Changing a minibinder against a YbaK domain protein

The target is a YbaK/aminoacyl-tRNA synthetase-associated domain-containing protein from the Patescibacteria group.

Target sequence: MNVEEFLKSKGVDYILHEHPAVYTCGEAEEYNKNIPGIAAKNLFLRDKKGTRYFLVVSPAKKQIDLKKFAQLAEVNKVTFASKETLEGKLGLAAGAVSPFGLLNDTDKEVELFIDEEIYNADIVSFHPNINTATLELSKDMFRKFLEVIERKFKIIGL

Starting minibinder sequence: SIEEILARLSAQRDELFRQINENGGSEPNPRVRRLYEEYKEVAAAYEAYKEIYERLQREADDDQ

Predicted structure:
Amino acid sequence: MNVEEFLKSKGVDYILHEHPAVYTCGEAEEYNKNIPGIAAKNLFLRDKKGTRYFLVVSPAKKQIDLKKFAQLAEVNKVTFASKETLEGKLGLAAGAVSPFGLLNDTDKEVELFIDEEIYNADIVSFHPNINTATLELSKDMFRKFLEVIERKFKIIGL
Amino acid sequence: SIEEILARLSAQRDELFRQINENGGSEPNPRVRRLYEEYKEVAAAYEAYKEIYERLQREADDDQ
């Protein structure tokens, strides 16, 4: 699914930033420092049994405590989902995880969790399923995106 | 007041965002590039005043 076509069709406004492919933290930081607000990162996790899957959206610079997340999701332990599962459920490569991948989760099996710092940020940026572009959204536009995908989500403190 | 400054800056930021979006959001366009530089300045000013406001609120609460 083309992310820009979806956002335009739903009236979700954004600022597009095109850049060379980003493969390292240094490359990402170079482009991110010219974009206001908070850059997001996305963790695609599963419970130990492989019966529940989670997409966690958090600030890129924040170290995430997976044990704390497991407690909040009411599971014993979490681990990263496999590359095959990521591609199968979200249609995404490992380096391009984003909440826009939820458009490919047609069975609505992936549970969405959003760090409160991201939810309350005045400006937030994401890769639109590719590492050669970054989308910058205002708070209102990110919240509109969450509304138009018609997915339940939880706001959490990590 | 700082509250009035914040309201004005957020309105300016949101209007610049709208203008950038209406012009396709392309950074290579000289007009959009100038709008985006102004937008960044307003966003930074907003964040600076917001930080000051929040600090003053915390200090007022701590003094009670």

All structures and binding outcomes here are computed predictions, not measurements.

Q: In step 1, binder Asn21, in helix 1, rests against target Asp13 and hydrogen-bonds to the Tyr14 backbone. Binder Lys40, in helix 2, grazes target Asn34 and Pro36. Does Asn21→His + Lys40→Glu improve predicted recognition of the target?

A: No, predicted recognition worsens greatly. The variant cannot be placed reliably on the target, and neither change can be blamed alone.

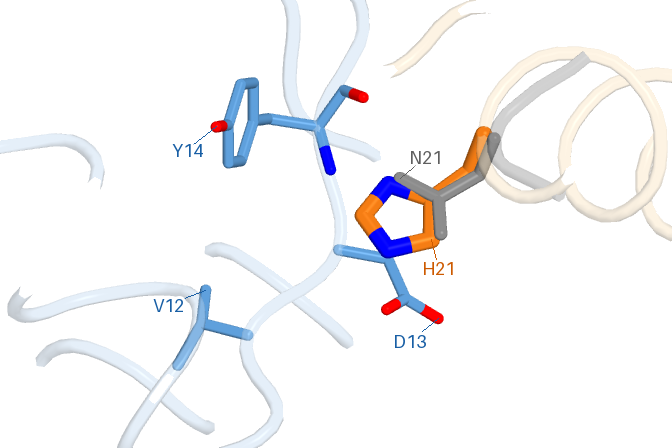
Asn21→His overlaid on the earlier pose, with the old side chain gray, the new one orange, and target Val12, Asp13 and Tyr14 blue. The close-ups each come from a single predicted structure, whose polar contacts are dashed; the discussion ignores those that don't recur across predictions.

Q: Binder Arg13, in helix 1, lightly touches target Asp122 and Ile123. True or false: Arg13→Ala + Lys40→Glu strengthens predicted binding.

A: False; predicted binding gets much weaker, with no dependable pose. Such faint contacts do not explain the loss, though the shift toward negative charge may matter.

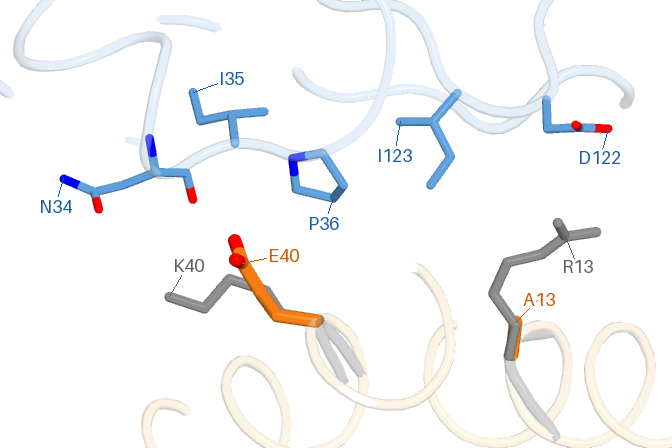
Arg13→Ala + Lys40→Glu overlaid on the earlier pose, near target Asn34, Pro36, Asp122 and Ile123.

Q: Binder Phe17, in helix 1, lies against target Asp13, Tyr14 and Ile15, while binder Glu47, in helix 2, sits near the similarly charged target Asp122. Is my colleague right that Phe17→Pro + Glu47→Val is predicted to bind more poorly than the starting design?

A: Yes, far more poorly, and the model finds no convincing placement. Proline probably disturbs the helix and sacrifices aromatic packing, which could mask any relief of charge repulsion.

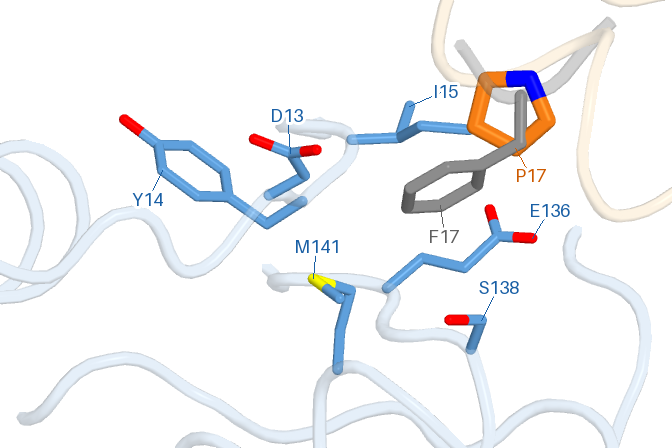
Phe17→Pro overlaid on the earlier pose, near target Asp13, Tyr14 and Ile15.

Q: Binder Tyr36, in helix 2, contacts target Ile15, His17 and Glu136, hydrogen-bonding to the latter two. Does Tyr36→His + Lys40→Gln weaken predicted binding?

A: Yes, severely, leaving the pose uncertain. The shorter histidine may not reach tyrosine's partners, but losing Lys40 could also contribute.

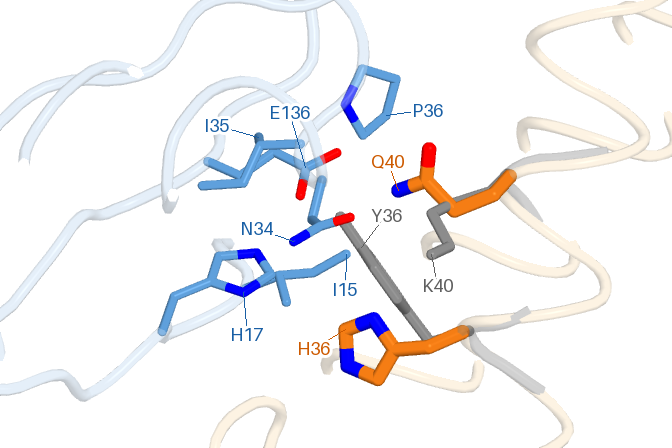
Tyr36→His + Lys40→Gln overlaid on the earlier pose, near target Ile15, His17, Pro36 and Glu136.

Q: Binder Gly25, in the loop between the helices, brushes target Ile15 and Leu16, while binder Asn21 meets target Asp13 and Tyr14. Is Asn21→Thr + Gly25→Arg expected to increase affinity?

A: Yes, an increase is expected, and this becomes the best design so far. Thr21 nestles against target Asp13 and Tyr14. Arg25 lies along target Lys8, hydrogen-bonds to the Val12 backbone and forms a salt bridge with Asp13. Arginine's reach and charge plausibly help, although the step does not separate the two changes.

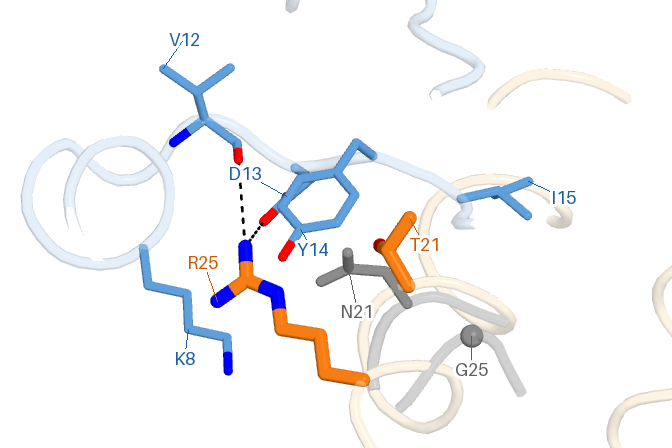
Asn21→Thr + Gly25→Arg with target Lys8, Val12, Asp13 and Tyr14.

Q: With binder Thr21 and Arg25 both engaging target Asp13, does Thr21→Asn + Arg25→Pro improve predicted recognition?

A: No, predicted recognition worsens, so Thr21 and Arg25 stay. Asn21 regains its bond to the target Tyr14 backbone, and Pro25 touches Tyr14 and bonds backbone to backbone with target Leu16, which binder Ser26 also meets. These gains apparently cannot offset losing arginine's contacts and one between binder Phe17 and target Met141.

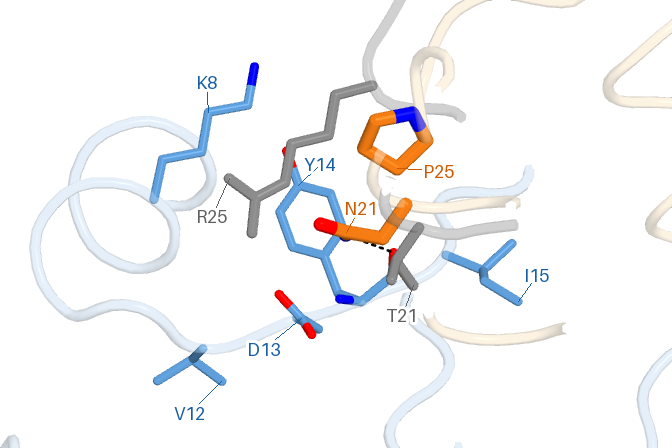
Thr21→Asn + Arg25→Pro with target Lys8, Val12, Asp13 and Tyr14.

Q: Binder Pro28, in the loop, has no lasting contact with the target. True or false: Pro28→Lys strengthens predicted binding.

A: True, predicted binding improves, and Lys28 is carried forward. It leans on target Glu18 and forms a salt bridge with it. Binder Arg25 gains hydrogen bonds to the target backbone at Tyr14 and Leu16, and binder Ser26 meets Leu16, though Thr21 loses touch with Tyr14. The new charge pair, perhaps aided by release from proline's rigidity, seems to settle the loop against the target.

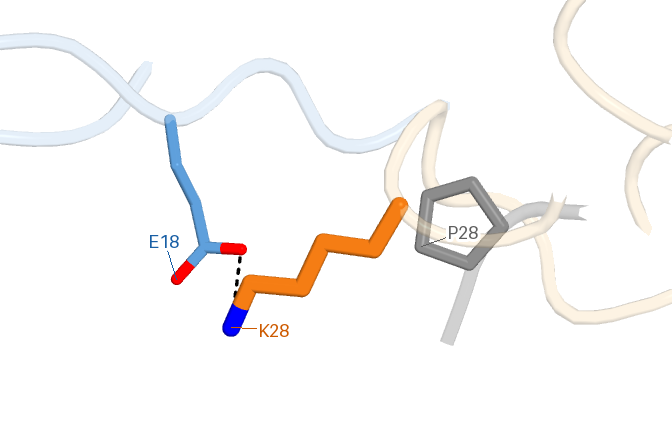
Pro28→Lys with target Glu18.

Q: Binder Tyr36 hydrogen-bonds to target His17 and Glu136. My colleague expects Tyr36→Phe to bind more poorly than the best design so far. Do the predictions agree?

A: Yes, predicted binding is weaker. Phe36 still touches target Ile15 and His17, but loses both hydrogen bonds and the Glu136 contact. In the binder loop, Glu27 gains contacts with target Leu16 and His17, while Lys28 trades its salt bridge for a bond to the Glu18 backbone. Since only a hydroxyl is removed, its hydrogen bonds probably matter.

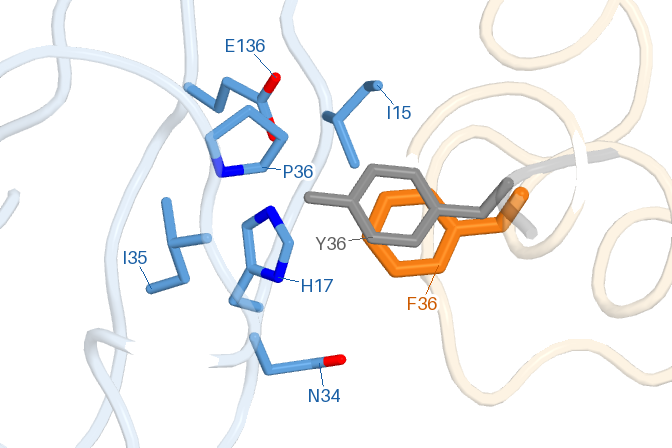
Tyr36→Phe with target Ile15, His17 and Glu136.

Q: Binder Ser26 rests on target Leu16, and binder Tyr36 spans target Ile15, His17 and Glu136. Does Ser26→Val + Tyr36→Trp weaken predicted binding?

A: Yes, by a wide margin, and no trustworthy pose emerges. Bulky tryptophan probably cannot reproduce tyrosine's hydrogen bonds; valine's share is unknown.

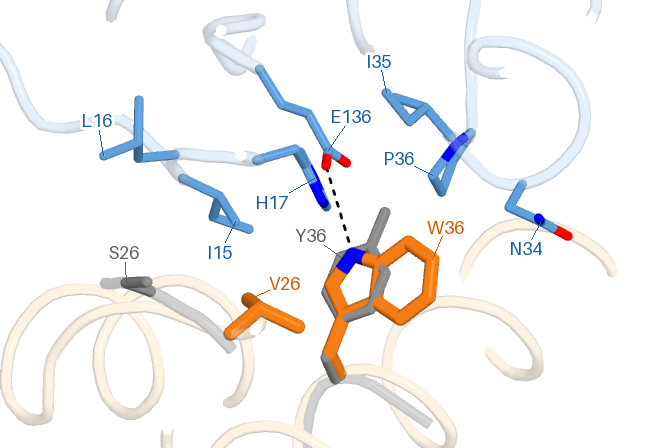
Ser26→Val + Tyr36→Trp with target Ile15, Leu16, His17 and Glu136.

Q: Binder Glu22, in helix 1, makes no consistent target contact. Is Glu22→Ala expected to increase affinity?

A: No; essentially no difference is expected, and the change is not kept. Ala22 also stays out of the interface, which likely explains the tolerance. Binder Arg13 and Thr21 pick up contacts with target Asp122 and Tyr14, respectively, without evident benefit.

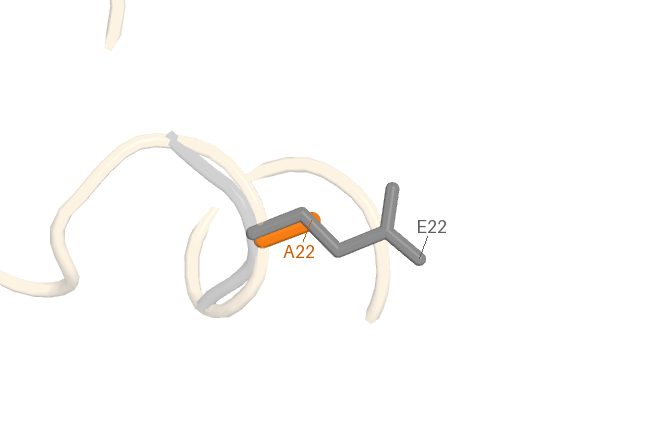
Glu22→Ala, with no target residue near enough to draw.

Q: Binder Ile20, in helix 1, and Tyr36 both press on target Ile15. Does Ile20→Phe + Tyr36→Met improve predicted recognition?

A: No, predicted recognition worsens sharply, with no reliable placement. Methionine lacks tyrosine's ring and hydroxyl, and phenylalanine may crowd Ile15; either could be responsible.

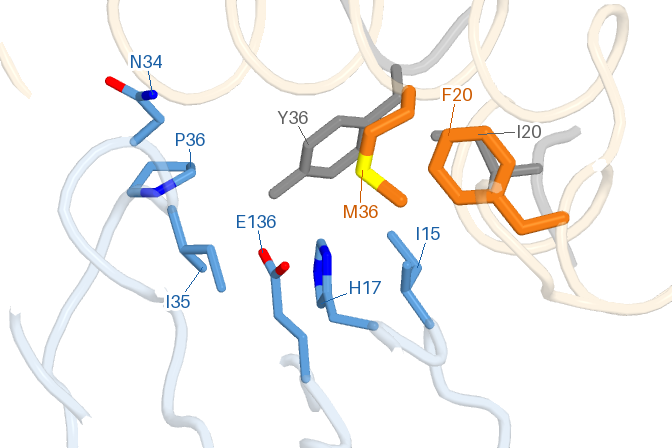
Ile20→Phe + Tyr36→Met with target Ile15, His17 and Glu136.

Q: Binder Phe17 now touches target Asp13, Tyr14, Ile15 and Met141. True or false: Phe17→Met strengthens predicted binding.

A: False; predicted binding gets far weaker, and the pose becomes uncertain. This isolated change suggests that hydrophobicity is not enough here: a flexible chain seems a poor substitute for a broad, rigid ring.

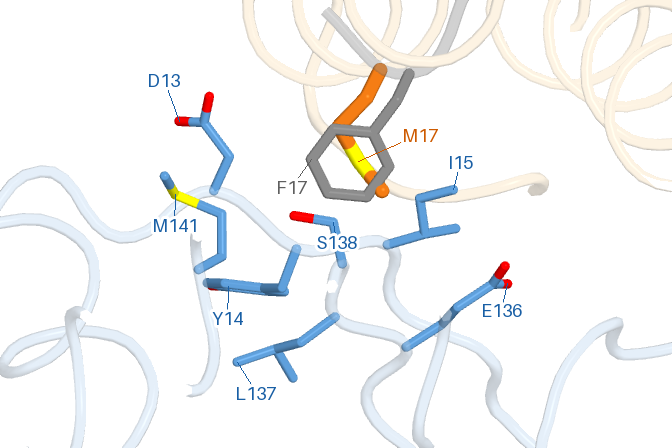
Phe17→Met with target Asp13, Tyr14, Ile15 and Met141.

Q: In binder helix 2, Lys40 skims target Asn34 and Pro36, and Tyr46 just reaches target Asp122. Is Lys40→Ala + Tyr46→Trp predicted to bind more poorly than the best design so far, as my colleague thinks?

A: Yes, much more poorly. Ala40 has no stable contact, while Trp46 settles against Asp122. The salt bridge to Asp122 passes from binder Lys50 to Arg13, binder Glu47 leaves Asp122 and bonds to the target Gly37 backbone, and binder Glu27 meets target His17. Helix 2 may shift unfavorably, but these contacts do not clearly explain the loss.

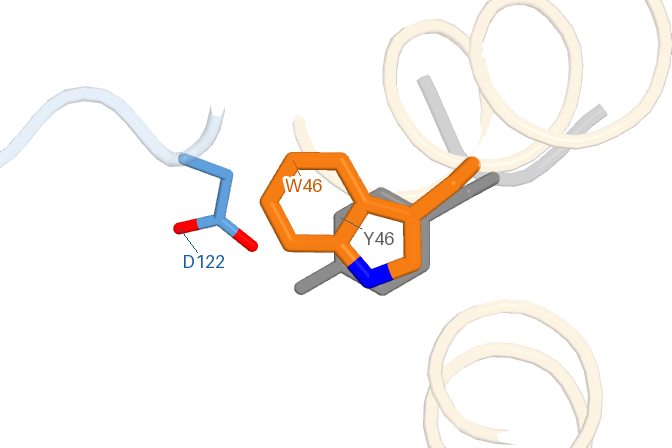
Tyr46→Trp with target Asp122.

Q: Binder Lys40 has only glancing contact with target Asn34 and Pro36. Does Lys40→Phe alone weaken predicted binding?

A: Yes, drastically, and no credible pose remains. Variants carrying glutamate, glutamine or alanine here also fare badly, albeit alongside other changes. Lysine's positive charge may therefore matter in a way its sparse contacts do not reveal.

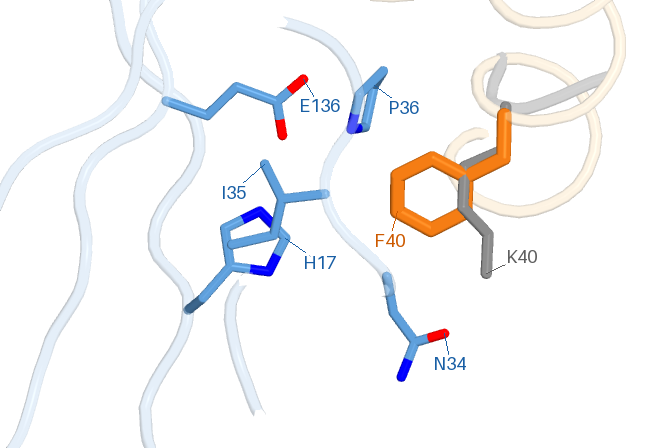
Lys40→Phe overlaid on the earlier pose, near target Asn34, Pro36 and Glu136.

Q: Binder Phe17 covers target Asp13, Tyr14, Ile15 and Met141, and binder Ser26 touches target Leu16. Is Phe17→Arg + Ser26→Asn expected to increase affinity?

A: No; a large decrease is expected, without a well-defined pose. Charged arginine probably suits this largely nonpolar patch poorly, though the effect of Asn26 is not isolated.

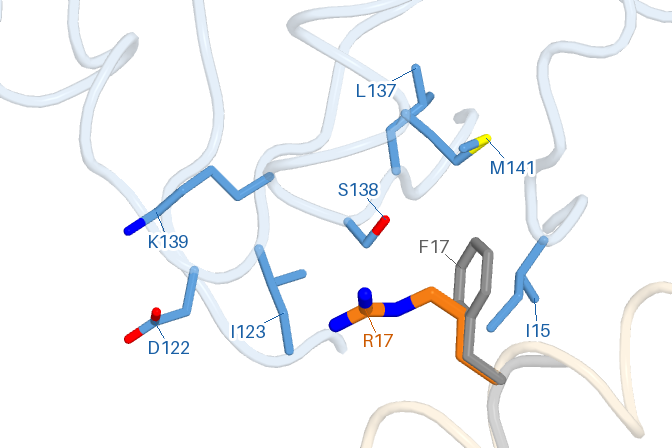
Phe17→Arg overlaid on the earlier pose, near target Ile15, Ser138 and Met141.

Q: Binder Lys28 pairs with target Glu18. Binder Tyr39, in helix 2, contacts target Ile15, Pro36 and Glu136, hydrogen-bonding to Glu136. Does Lys28→Glu + Tyr39→Arg improve predicted recognition?

A: No, predicted recognition is far worse. Glu28 puts a negative charge beside Glu18. Arg39 keeps the Ile15 contact and forms a salt bridge with Glu136, but binder Tyr36 loses its bond there. The loop also lets go of target Lys8 and Leu16. Repulsion and lost packing likely outweigh the gains, which include a salt bridge between binder Arg13 and target Asp122.

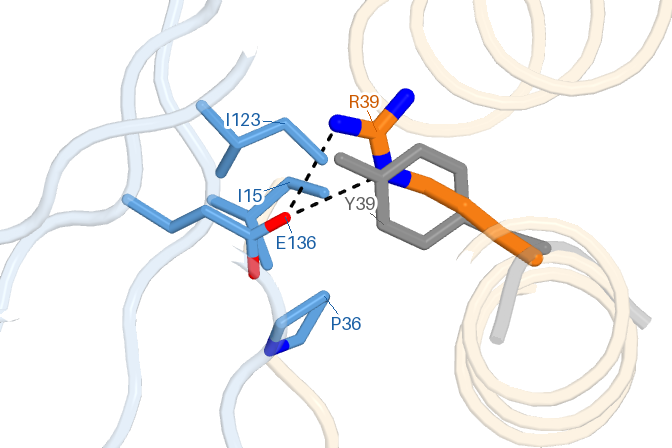
Tyr39→Arg with target Ile15, Pro36, Ile123 and Glu136.

Q: Binder Phe17 sits on the patch around target Ile15, and binder Lys40 borders target Pro36. True or false: Phe17→Gln + Lys40→Tyr strengthens predicted binding.

A: False; predicted binding falls steeply, and the placement is unreliable. Single changes at both positions have already proved costly, so losing the ring and losing the charge may each contribute.

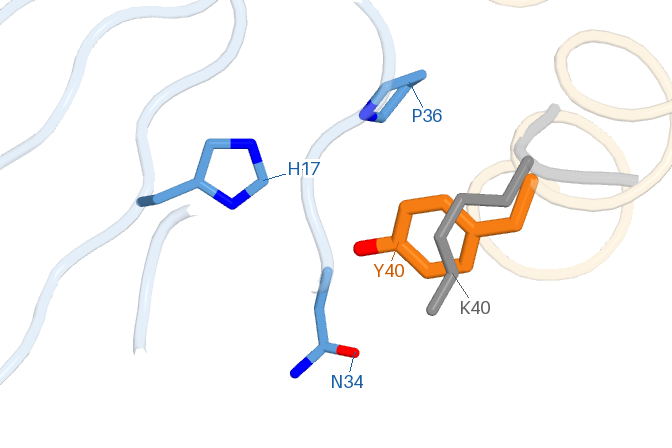
Lys40→Tyr overlaid on the earlier pose, near target His17, Asn34 and Pro36.

Q: Binder Glu22 has no regular target partner, and binder Glu27, in the loop, only grazes target Leu16 and His17. My colleague expects Glu22→Ala + Glu27→Val to bind more poorly than the best design so far. What is your opinion?

A: It is predicted to bind more strongly, and both changes are kept. Val27 rests against target His17 and makes a backbone-to-backbone hydrogen bond with Leu16, while binder Ser26 gains a hydrogen bond to target Glu18. Because Glu22→Ala alone makes little difference, valine probably deserves the credit. Its branched side chain favors an extended backbone, which may suit pairing with this target strand, and it removes a negative charge from a loop facing Glu18.

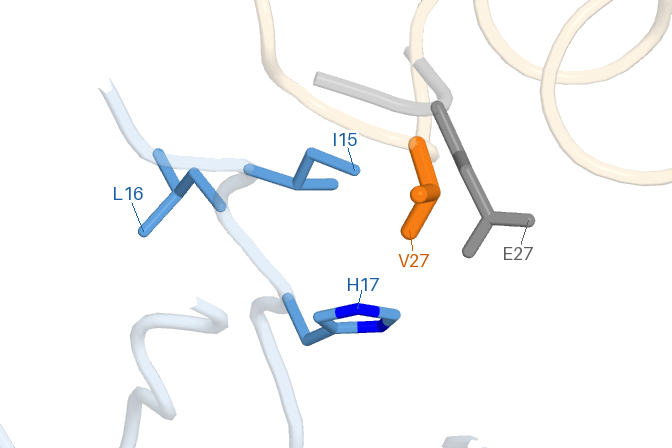
Glu27→Val with target Ile15, Leu16 and His17.

Q: Binder Arg25 lies against target Tyr14 and the like-charged Lys8, bonding to the backbone at Tyr14 and Leu16. Binder Tyr36 still bonds to target His17 and Glu136. Does Arg25→Trp + Tyr36→Ser weaken predicted binding?

A: Yes, greatly, with no dependable pose. Serine's hydroxyl likely falls short of tyrosine's partners, and tryptophan may unsettle the loop; their effects cannot be separated.

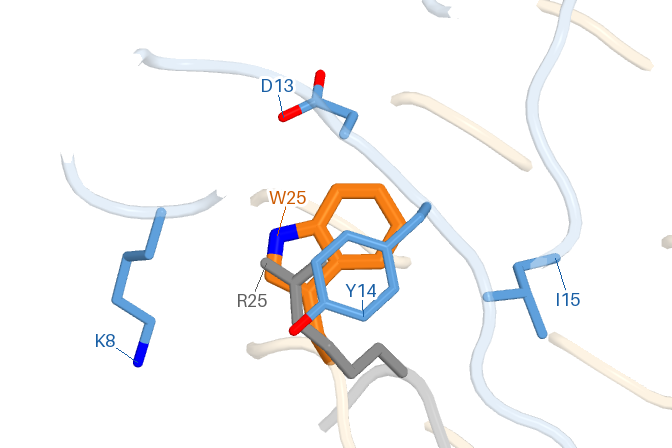
Arg25→Trp with target Lys8, Asp13, Tyr14 and Ile15.

The best design overall carries Asn21→Thr + Glu22→Ala + Gly25→Arg + Glu27→Val + Pro28→Lys. It is predicted to bind far better than the start, with a confidently modelled interface.

Final sequence: SIEEILARLSAQRDELFRQITANGRSVKNPRVRRLYEEYKEVAAAYEAYKEIYERLQREADDDQ

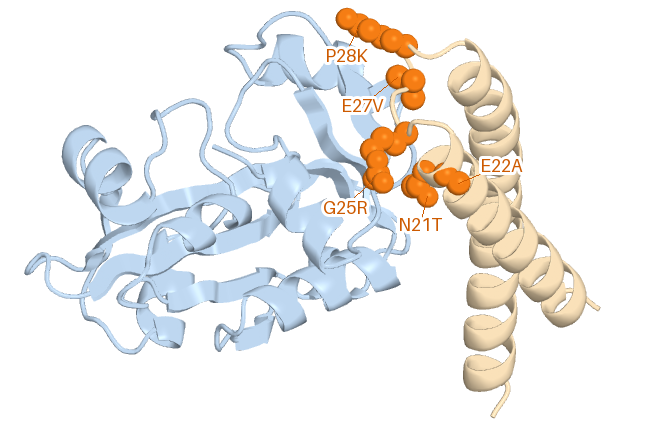
The final complex, with the target pale blue, the binder pale orange and side chains that differ from the start as orange spheres.

The predictions favor a binder that surrounds target Ile15 with Phe17, Ile20, Tyr36 and Tyr39. The clearest preferences are an aromatic ring at binder position 17 and a tyrosine at 36, whose hydroxyl can reach target His17 and Glu136. Ile20 and Tyr39 look worth keeping, though neither is changed alone. So does Lys40, despite its faint contacts.

The predicted gains center on the binder loop, which follows the target strand and bonds to the Leu16 backbone. The favored combination is a long arginine at 25 together with Thr21, a small polar serine at 26, a branched valine at 27 and a positive lysine at 28 facing target Glu18. Binder position 22 accepts glutamate or alanine. The predictions argue against replacing Phe17, Tyr36 or Lys40 and, less directly, against proline within helix 1 or negative charge beside target Glu18.